The surface this binder covers is a largely hydrophobic patch of β-sheet, together with an exposed edge strand and the adjoining loops. It belongs to a transcription regulator from Nitrososphaerota, an AsnC/Lrp ligand binding domain-containing protein, of which the sequence here may be a single domain. All structures and binding effects described come from computation, not from measurement.

Target sequence: MTIGYVAIHCDTGREVYVYERIADISNVKEASIVMGLYDIMCKIEAGTTKELEGTVMKVRKISHVQTTMTLLVL

The starting design is a 90-residue minibinder: NAPRAAFERGRNLSLDEARALIEEYRRLVAFVREVSGDESLTPENTIPQMDLSPDAIMSLRLEGDDLIVEVVATFPDGTVRSAARTFRLN

This is the structural model for those sequences.
């Protein structure tokens, strides 16, 4: 079990669109639109680090996603 | 190409850039703790990873007074290469 938190910065005004795309990804267990440094936060749980990285890649490819930062929990 | 450029960026990181990354890291951990409610998160028990390119990730890890910066890149032939540097913070 590998856990990661992904903070997402997206195009202004596209937060709901991006959130809905993130919520459909199978390894994403929690997602919310947030205030502060980033626009969206999600929690990913995967069986392996490779699987977690693959899930992050899906998030990065969503239209209107500008940057992501993943916090991998040890 | 992008994997090679990301790999070289990690190798050529300056101390000033490393210090800026540490501060961004601390802010990221604090932000994630607040939003997620996971109060167990610390800079020491997490590894932030930033997207340098579609095929390259930079990871930060604190070990005492050392900041370890690692770049891992996947090249078009499927090989994975990594480079790491250690910065003494004090």
């Amino acid at each position: 079990m590998t856990i990661g938190y992904v903070a997402i910065h997206c195009d202004t005004g596209r937060e709901v669109y991006v959130y809905e795309r993130i919520a459909d990804i199978s390894n994403v267990k929690e997602a919310s639109i947030v205030m502060g440094l980033y626009d969206i936060m999600c929690k990913i749980e995967a069986g392996t680090t490779k699987e977690l990285e693959g899930t992050v890649m899906k998030v990065r490819k969503i239209s209107h996603v500008q940057t992501t930062m993943t916090l991998l929990v040890l | 190409n992008a994997p090679r450029a990301a790999f070289e960026r990690g190798r050529n990181l300056s101390l000033d850039e490393a210090r800026a990354l540490i501060e961004e890291y601390r802010r990221l951990v604090a932000f994630v703790r607040e939003v997620s409610g996971d109060e167990s998160l610390t800079p020491e028990n997490t590894i932030p990873q930033m997207d340098l390119s579609p095929d390259a990730i930079m990871s930060l890890r604190l070990e005492g007074d050392d900041l370890i910066v690692e770049v891992v890149a996947t090249f078009p032939d499927g090989t994975v290469r990594s480079a790491a540097r250690t910065f003494r913070l004090n």

The binder's second helix lies across the sheet, presenting L28, V29, F31, V32 and V35 to target residues that include Y5, V34, Y38, M41, M69 and L71. Its first strand runs beside the target's edge strand, with backbone hydrogen bonds from binder N45, I47 and Q49 to target L74, L72 and T70. Further along, binder D51 forms a salt bridge with target R60. Each round makes substitutions in the incumbent, the best design so far, and is judged against it.

The first round, V35G/P54Q, is predicted to diminish binding sharply. In the incumbent, helical V35 rests against target V34 and M41, while loop residue P54 only grazes target M57. The variant cannot be placed on the target with confidence. Glycine removes a hydrophobic side chain and tends to destabilize helices, and losing proline may loosen the loop, so either substitution could be responsible.

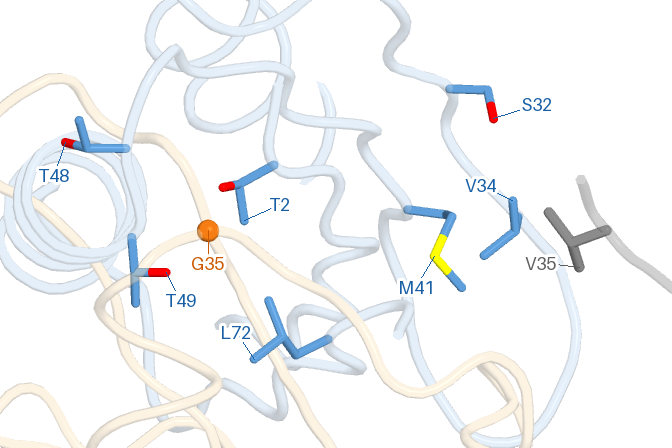
V35G laid onto the earlier pose near target V34 and M41, with the old side chain in gray, the new residue in orange and target residues in blue. Each close-up shows one of several predicted models, with close polar atoms joined by dashes; the text counts only contacts that most of the models share.

With F31L/L41Q, predicted affinity is far lower. F31, in the second helix, lies against the target loop at V34, G36, L37 and Y38, and loop residue L41 covers target Y5 and V73. No reliable complex emerges for the variant. Shrinking one hydrophobic side chain and making another polar probably weakens both patches, though their shares cannot be separated. The starting design stays.

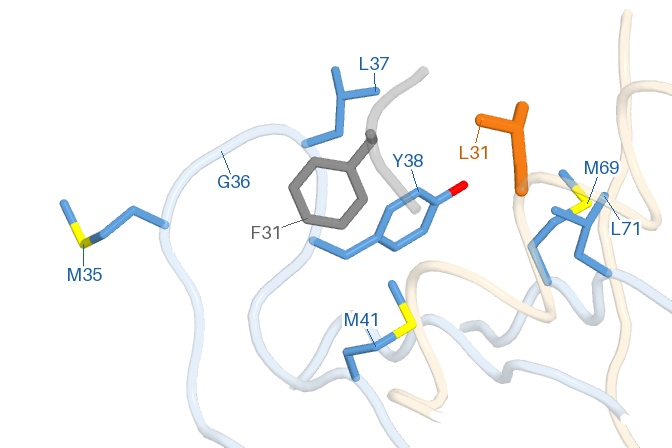
F31L laid onto the earlier pose, beside target G36, L37 and Y38.

L28F comes out ahead in the prediction. Leucine at this helical position touches target M69 and L71; phenylalanine keeps both and also reaches A7 and Y38. The broader ring appears to fill hydrophobic space that leucine leaves open. Binder F31 loses its contact with target V34, while D51 settles against target T68. L28F is carried forward.

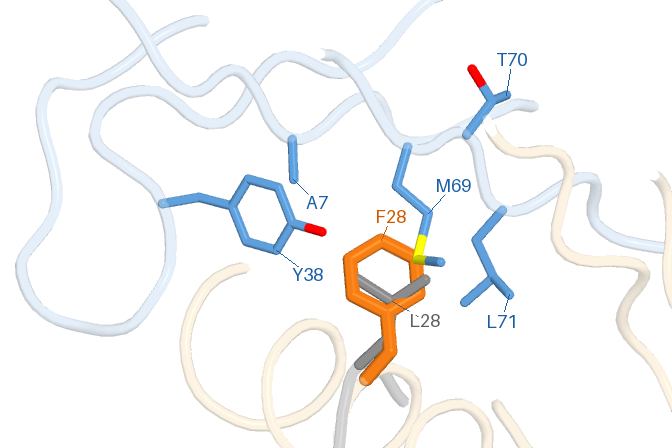
L28F among target A7, Y38, M69 and L71.

The next round tries V29I/V32F, which is expected to reduce affinity. Isoleucine 29 meets target L71 just as valine does. One helical turn along, V32 sits among target Y5, M41 and L71, whereas phenylalanine reaches V6 and A7 and gives up L71. Binder F31 also parts from target Y38. The ring may be too bulky to let the helix seat as before, although V29I is not tested alone.

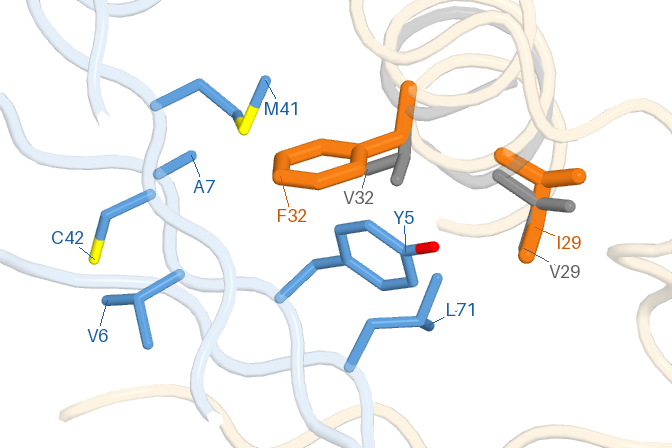
V32F/V29I with target Y5, V6, A7, M41 and L71.

V29Y leaves predicted affinity about level. Tyrosine only skims target L71, which valine contacts firmly, but binder F28 gains target T70 and binder T46 gains target V73. Position 29 seems able to accommodate a large side chain without profiting from it, and valine is retained.

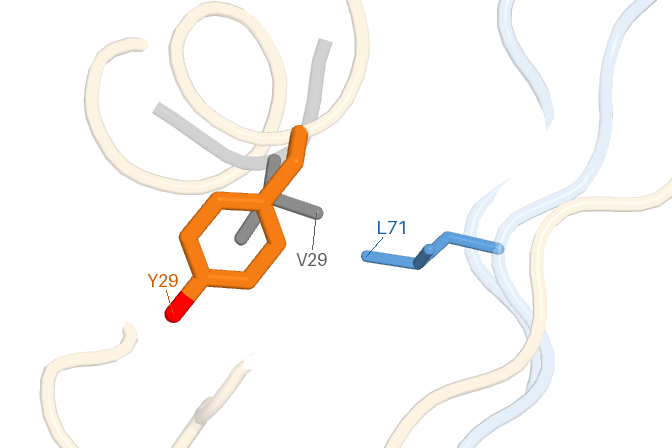
V29Y beside target L71.

P48A is predicted to boost binding. Proline, in the binder's first strand, leans on target L71, while alanine makes only light contact with M69, T70 and L71. The gains lie elsewhere: binder F28, I47 and I57 pick up side-chain contacts with target T70, L72 and R60, respectively, although binder D38 loses packing against Y5. Proline restricts the backbone and fits poorly in the middle of a strand, so a small ordinary residue may let the two sheets join more closely. A48 enters the incumbent.

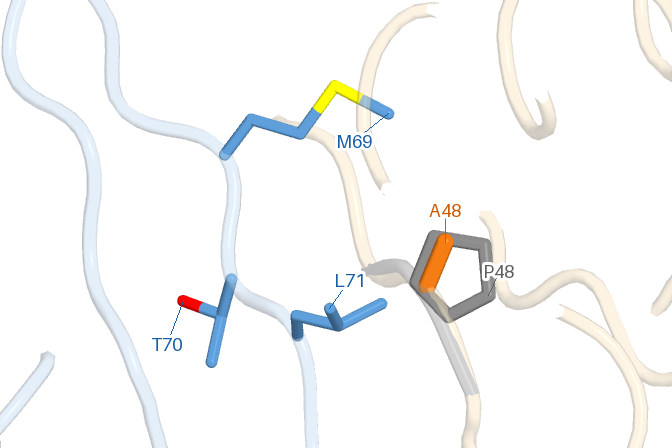
P48A alongside target M69, T70 and L71.

For N1S/E24R, predicted affinity is higher. Neither asparagine nor serine at the binder's N-terminus has a lasting contact with the target. In the second helix, E24 brushes target M69, and arginine brushes both M69 and Y38. Such faint contacts do not explain the gain, and neither substitution can be credited alone. Both are carried forward.

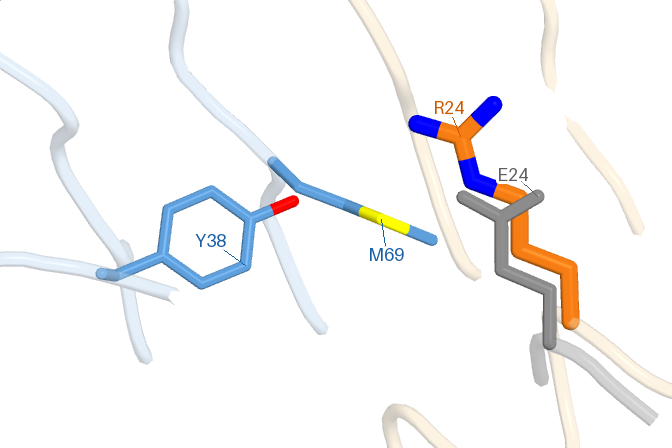
E24R near target Y38 and M69.

A48G/D51Q comes out behind in the prediction. Glycine loses alanine's light touch on target M69 and makes the strand more flexible. D51, on the same strand, has a salt bridge with target R60 and hydrogen bonds to both the side chain and backbone of T68; glutamine merely rests against R60. Binder Y25 gains target L71, while L41 loses V73. The vanished polar network is a plausible cause, but glycine may contribute too.

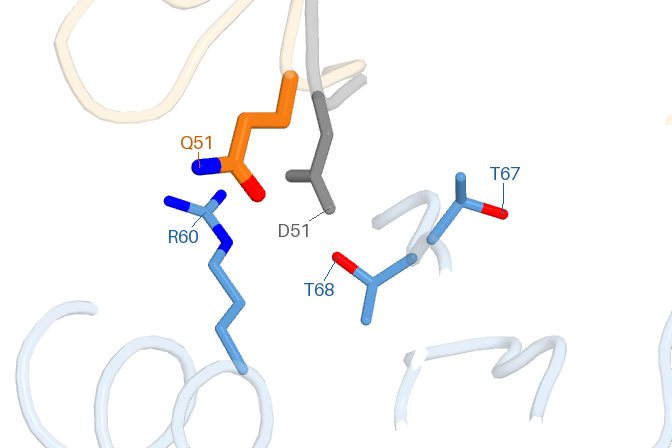
D51Q with target R60, T67 and T68.

F31Y makes no appreciable difference to predicted binding. Tyrosine keeps phenylalanine's contacts with target Y38 and M41, adds G36 and L37, and hydrogen-bonds to the backbone of M35 and Y38. Meanwhile binder L41 slips away from target V73. The new bonds may only repay the cost of taking the hydroxyl and its partners out of water. F31 stays.

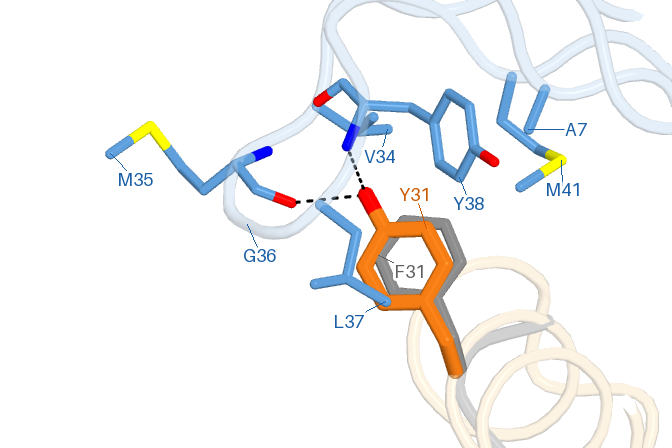
F31Y against the target loop from V34 to Y38.

I47A is expected to reduce affinity drastically. I47, in the first strand, hydrogen-bonds through its backbone to target L72 and lays its side chain against L72 and L74. With alanine, the prediction finds no dependable binding arrangement. Alanine can in principle make the same backbone bonds, so the loss probably reflects isoleucine's hydrophobic bulk and its β-branched preference for strands.

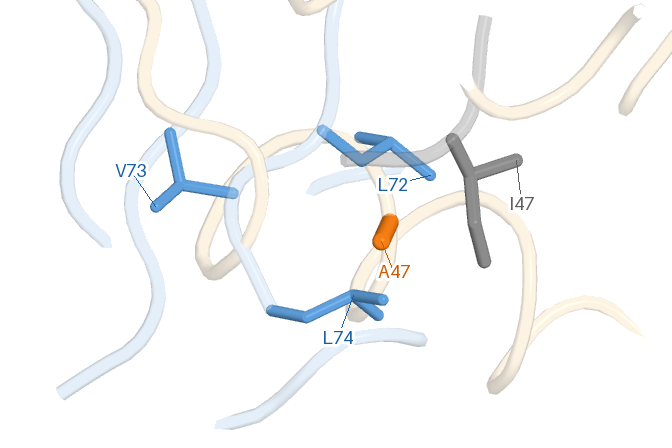
I47A laid onto the earlier pose, next to target L72, V73 and L74.

With E44S, the prediction is essentially unchanged. Glutamate and serine alike make only glancing contact with target L74 from a binder loop, and binder T46 loses its contact with target L72. The negative charge appears to contribute little here, and the incumbent stands.

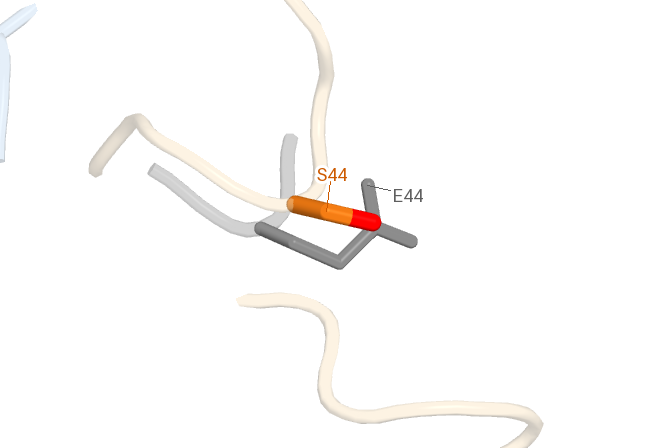
E44S, with no target residue close enough to be drawn.

I57L comes out roughly even with the incumbent in the prediction. Isoleucine, on the binder's second strand, lies against target R60, and leucine reaches it only marginally. That the contact can fade without a clear cost suggests it is a secondary one. I57 is kept.

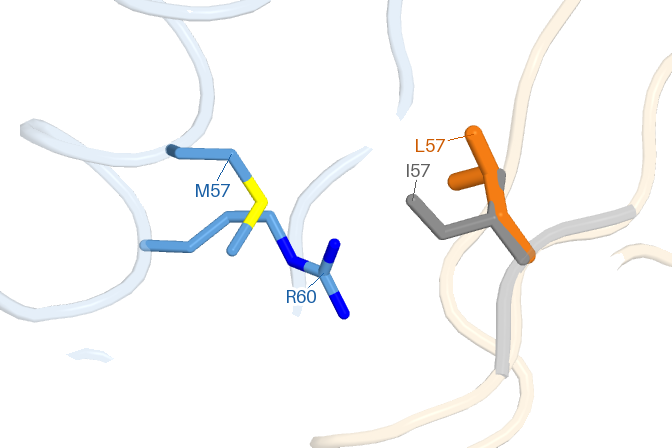
Binder I57L near target M57 and R60.

Predicted affinity is much lower for F28Y/A48K. In the incumbent, F28 nestles among target A7, Y38, M69, T70 and L71, with A48 lightly touching the last three. The variant is modelled in a different orientation, where neither new residue keeps a stable contact with the target. Adding a hydroxyl and a long charged side chain around the same hydrophobic patch may make the original fit untenable.

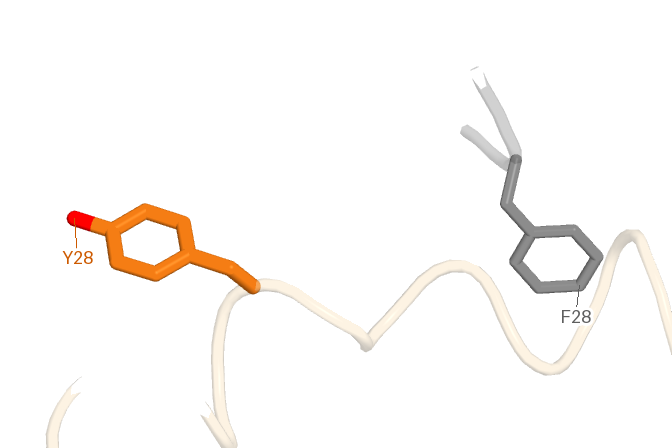
F28Y with the old binder laid onto the new pose, and no target residue close enough to be drawn.

F28Y/D51L is predicted to diminish binding. Tyrosine 28 hydrogen-bonds to target Y38, keeps M69 and gains L37, but leaves A7, T70 and L71. Leucine 51 still touches target R60, without the salt bridge or the hydrogen bonds to T68. Binder L41, T46 and M50 also lose target contacts. The hydroxyl may draw the ring out of its hydrophobic site, and leucine cannot supply aspartate's polar bonds, but the round does not apportion the loss.

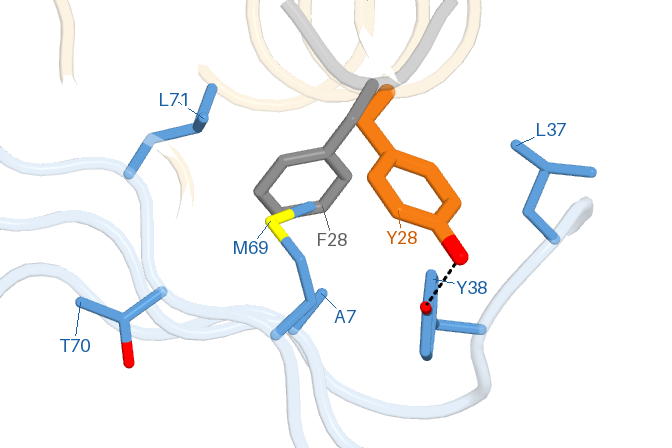
F28Y among target A7, L37, Y38, M69, T70 and L71.

A48K on its own comes out behind in the prediction. Lysine presses against target M69 in place of alanine's light contacts along the edge strand. Binder F28 loses target T70, while binder R61 gains target L74. A long, charged side chain seems ill suited to this nonpolar spot. The loss is smaller than with F28Y/A48K, which suggests that tyrosine adds to the damage in that pair.

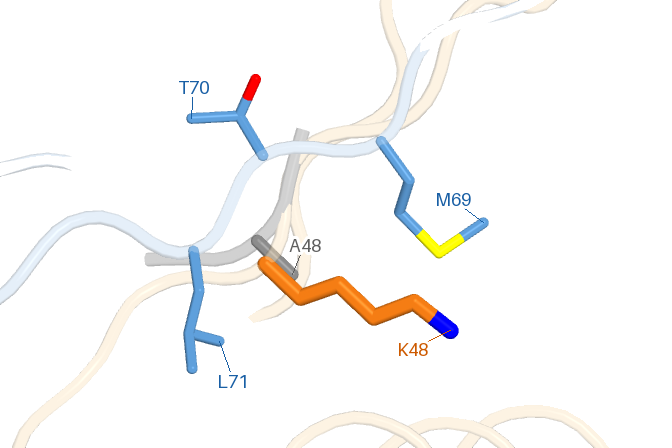
A48K beside target M69, T70 and L71.

Q49M is expected neither to enhance nor to reduce affinity noticeably. The backbone hydrogen bond to target T70 survives, while the side-chain contact shifts from L72 to T70. This strand position seems to work mainly through its backbone, which both residues provide. Glutamine remains.

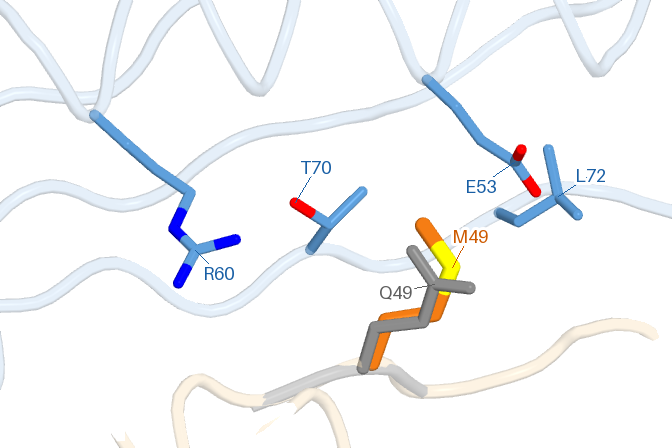
Q49M with target E53, R60, T70 and L72.

For F31Y/E44P, predicted affinity stays about the same. Tyrosine again adds contacts with target G36 and L37 and hydrogen bonds to the backbone of M35 and Y38, while proline, like glutamate, just grazes L74. Binder L41 and T46 lose target V73 and L72, respectively. The result agrees with the tolerance seen earlier at both positions, and neither substitution is adopted.

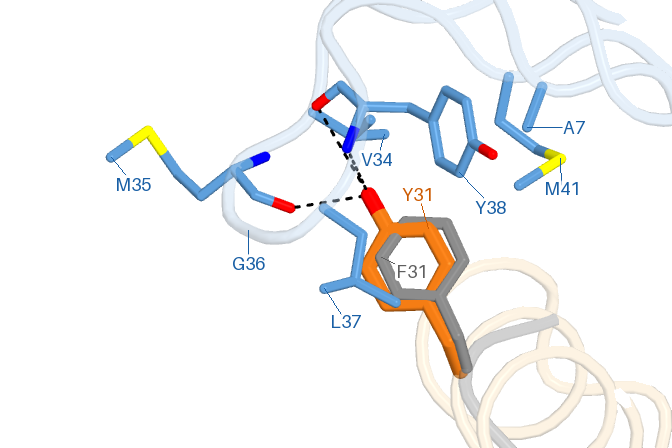
F31Y with target M35, G36, L37, Y38 and M41.

The best design overall carries N1S/E24R/L28F/P48A. It comes out far ahead of the starting design in the prediction, and its interface is modelled with confidence.

Final sequence: SAPRAAFERGRNLSLDEARALIERYRRFVAFVREVSGDESLTPENTIAQMDLSPDAIMSLRLEGDDLIVEVVATFPDGTVRSAARTFRLN

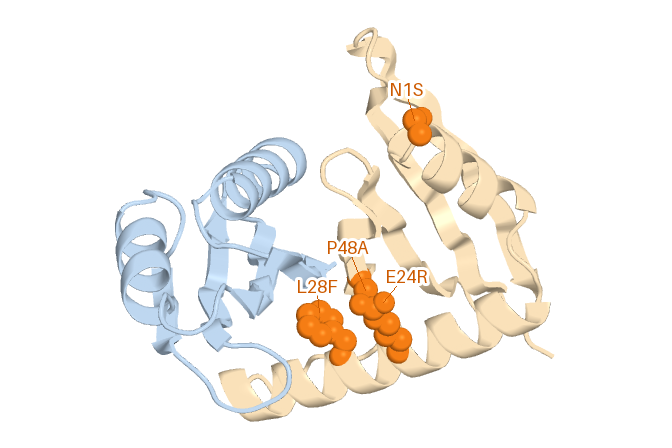
The final complex, with the target in pale blue, the binder in pale orange and the side chains that differ from the start as orange spheres.

On this target, the predictions favor a hydrophobic helix face over the sheet and a well-paired strand along its edge. On the helix, binder position 28 does best with phenylalanine, spanning target A7, Y38, M69 and L71, and position 31 accepts phenylalanine or tyrosine. The valines at 32 and 35, and the leucine at 41 over target Y5 and V73, are worth preserving, though the evidence for each comes from paired substitutions.

On the strand, the predictions favor isoleucine at binder position 47 against target L72 and L74, and alanine over proline or lysine at 48. Aspartate at 51 complements target R60 and T68, and both variants lacking it fall behind, albeit with a second substitution present. S1 and R24 help as a pair for reasons that remain unclear, while positions 29, 44, 49 and 57 tolerate the alternatives tried singly. The changes to avoid are trimming the hydrophobic side chain at 47, placing a long charged one at 48 and, less certainly, adding a hydroxyl at 28 or bulk at 32.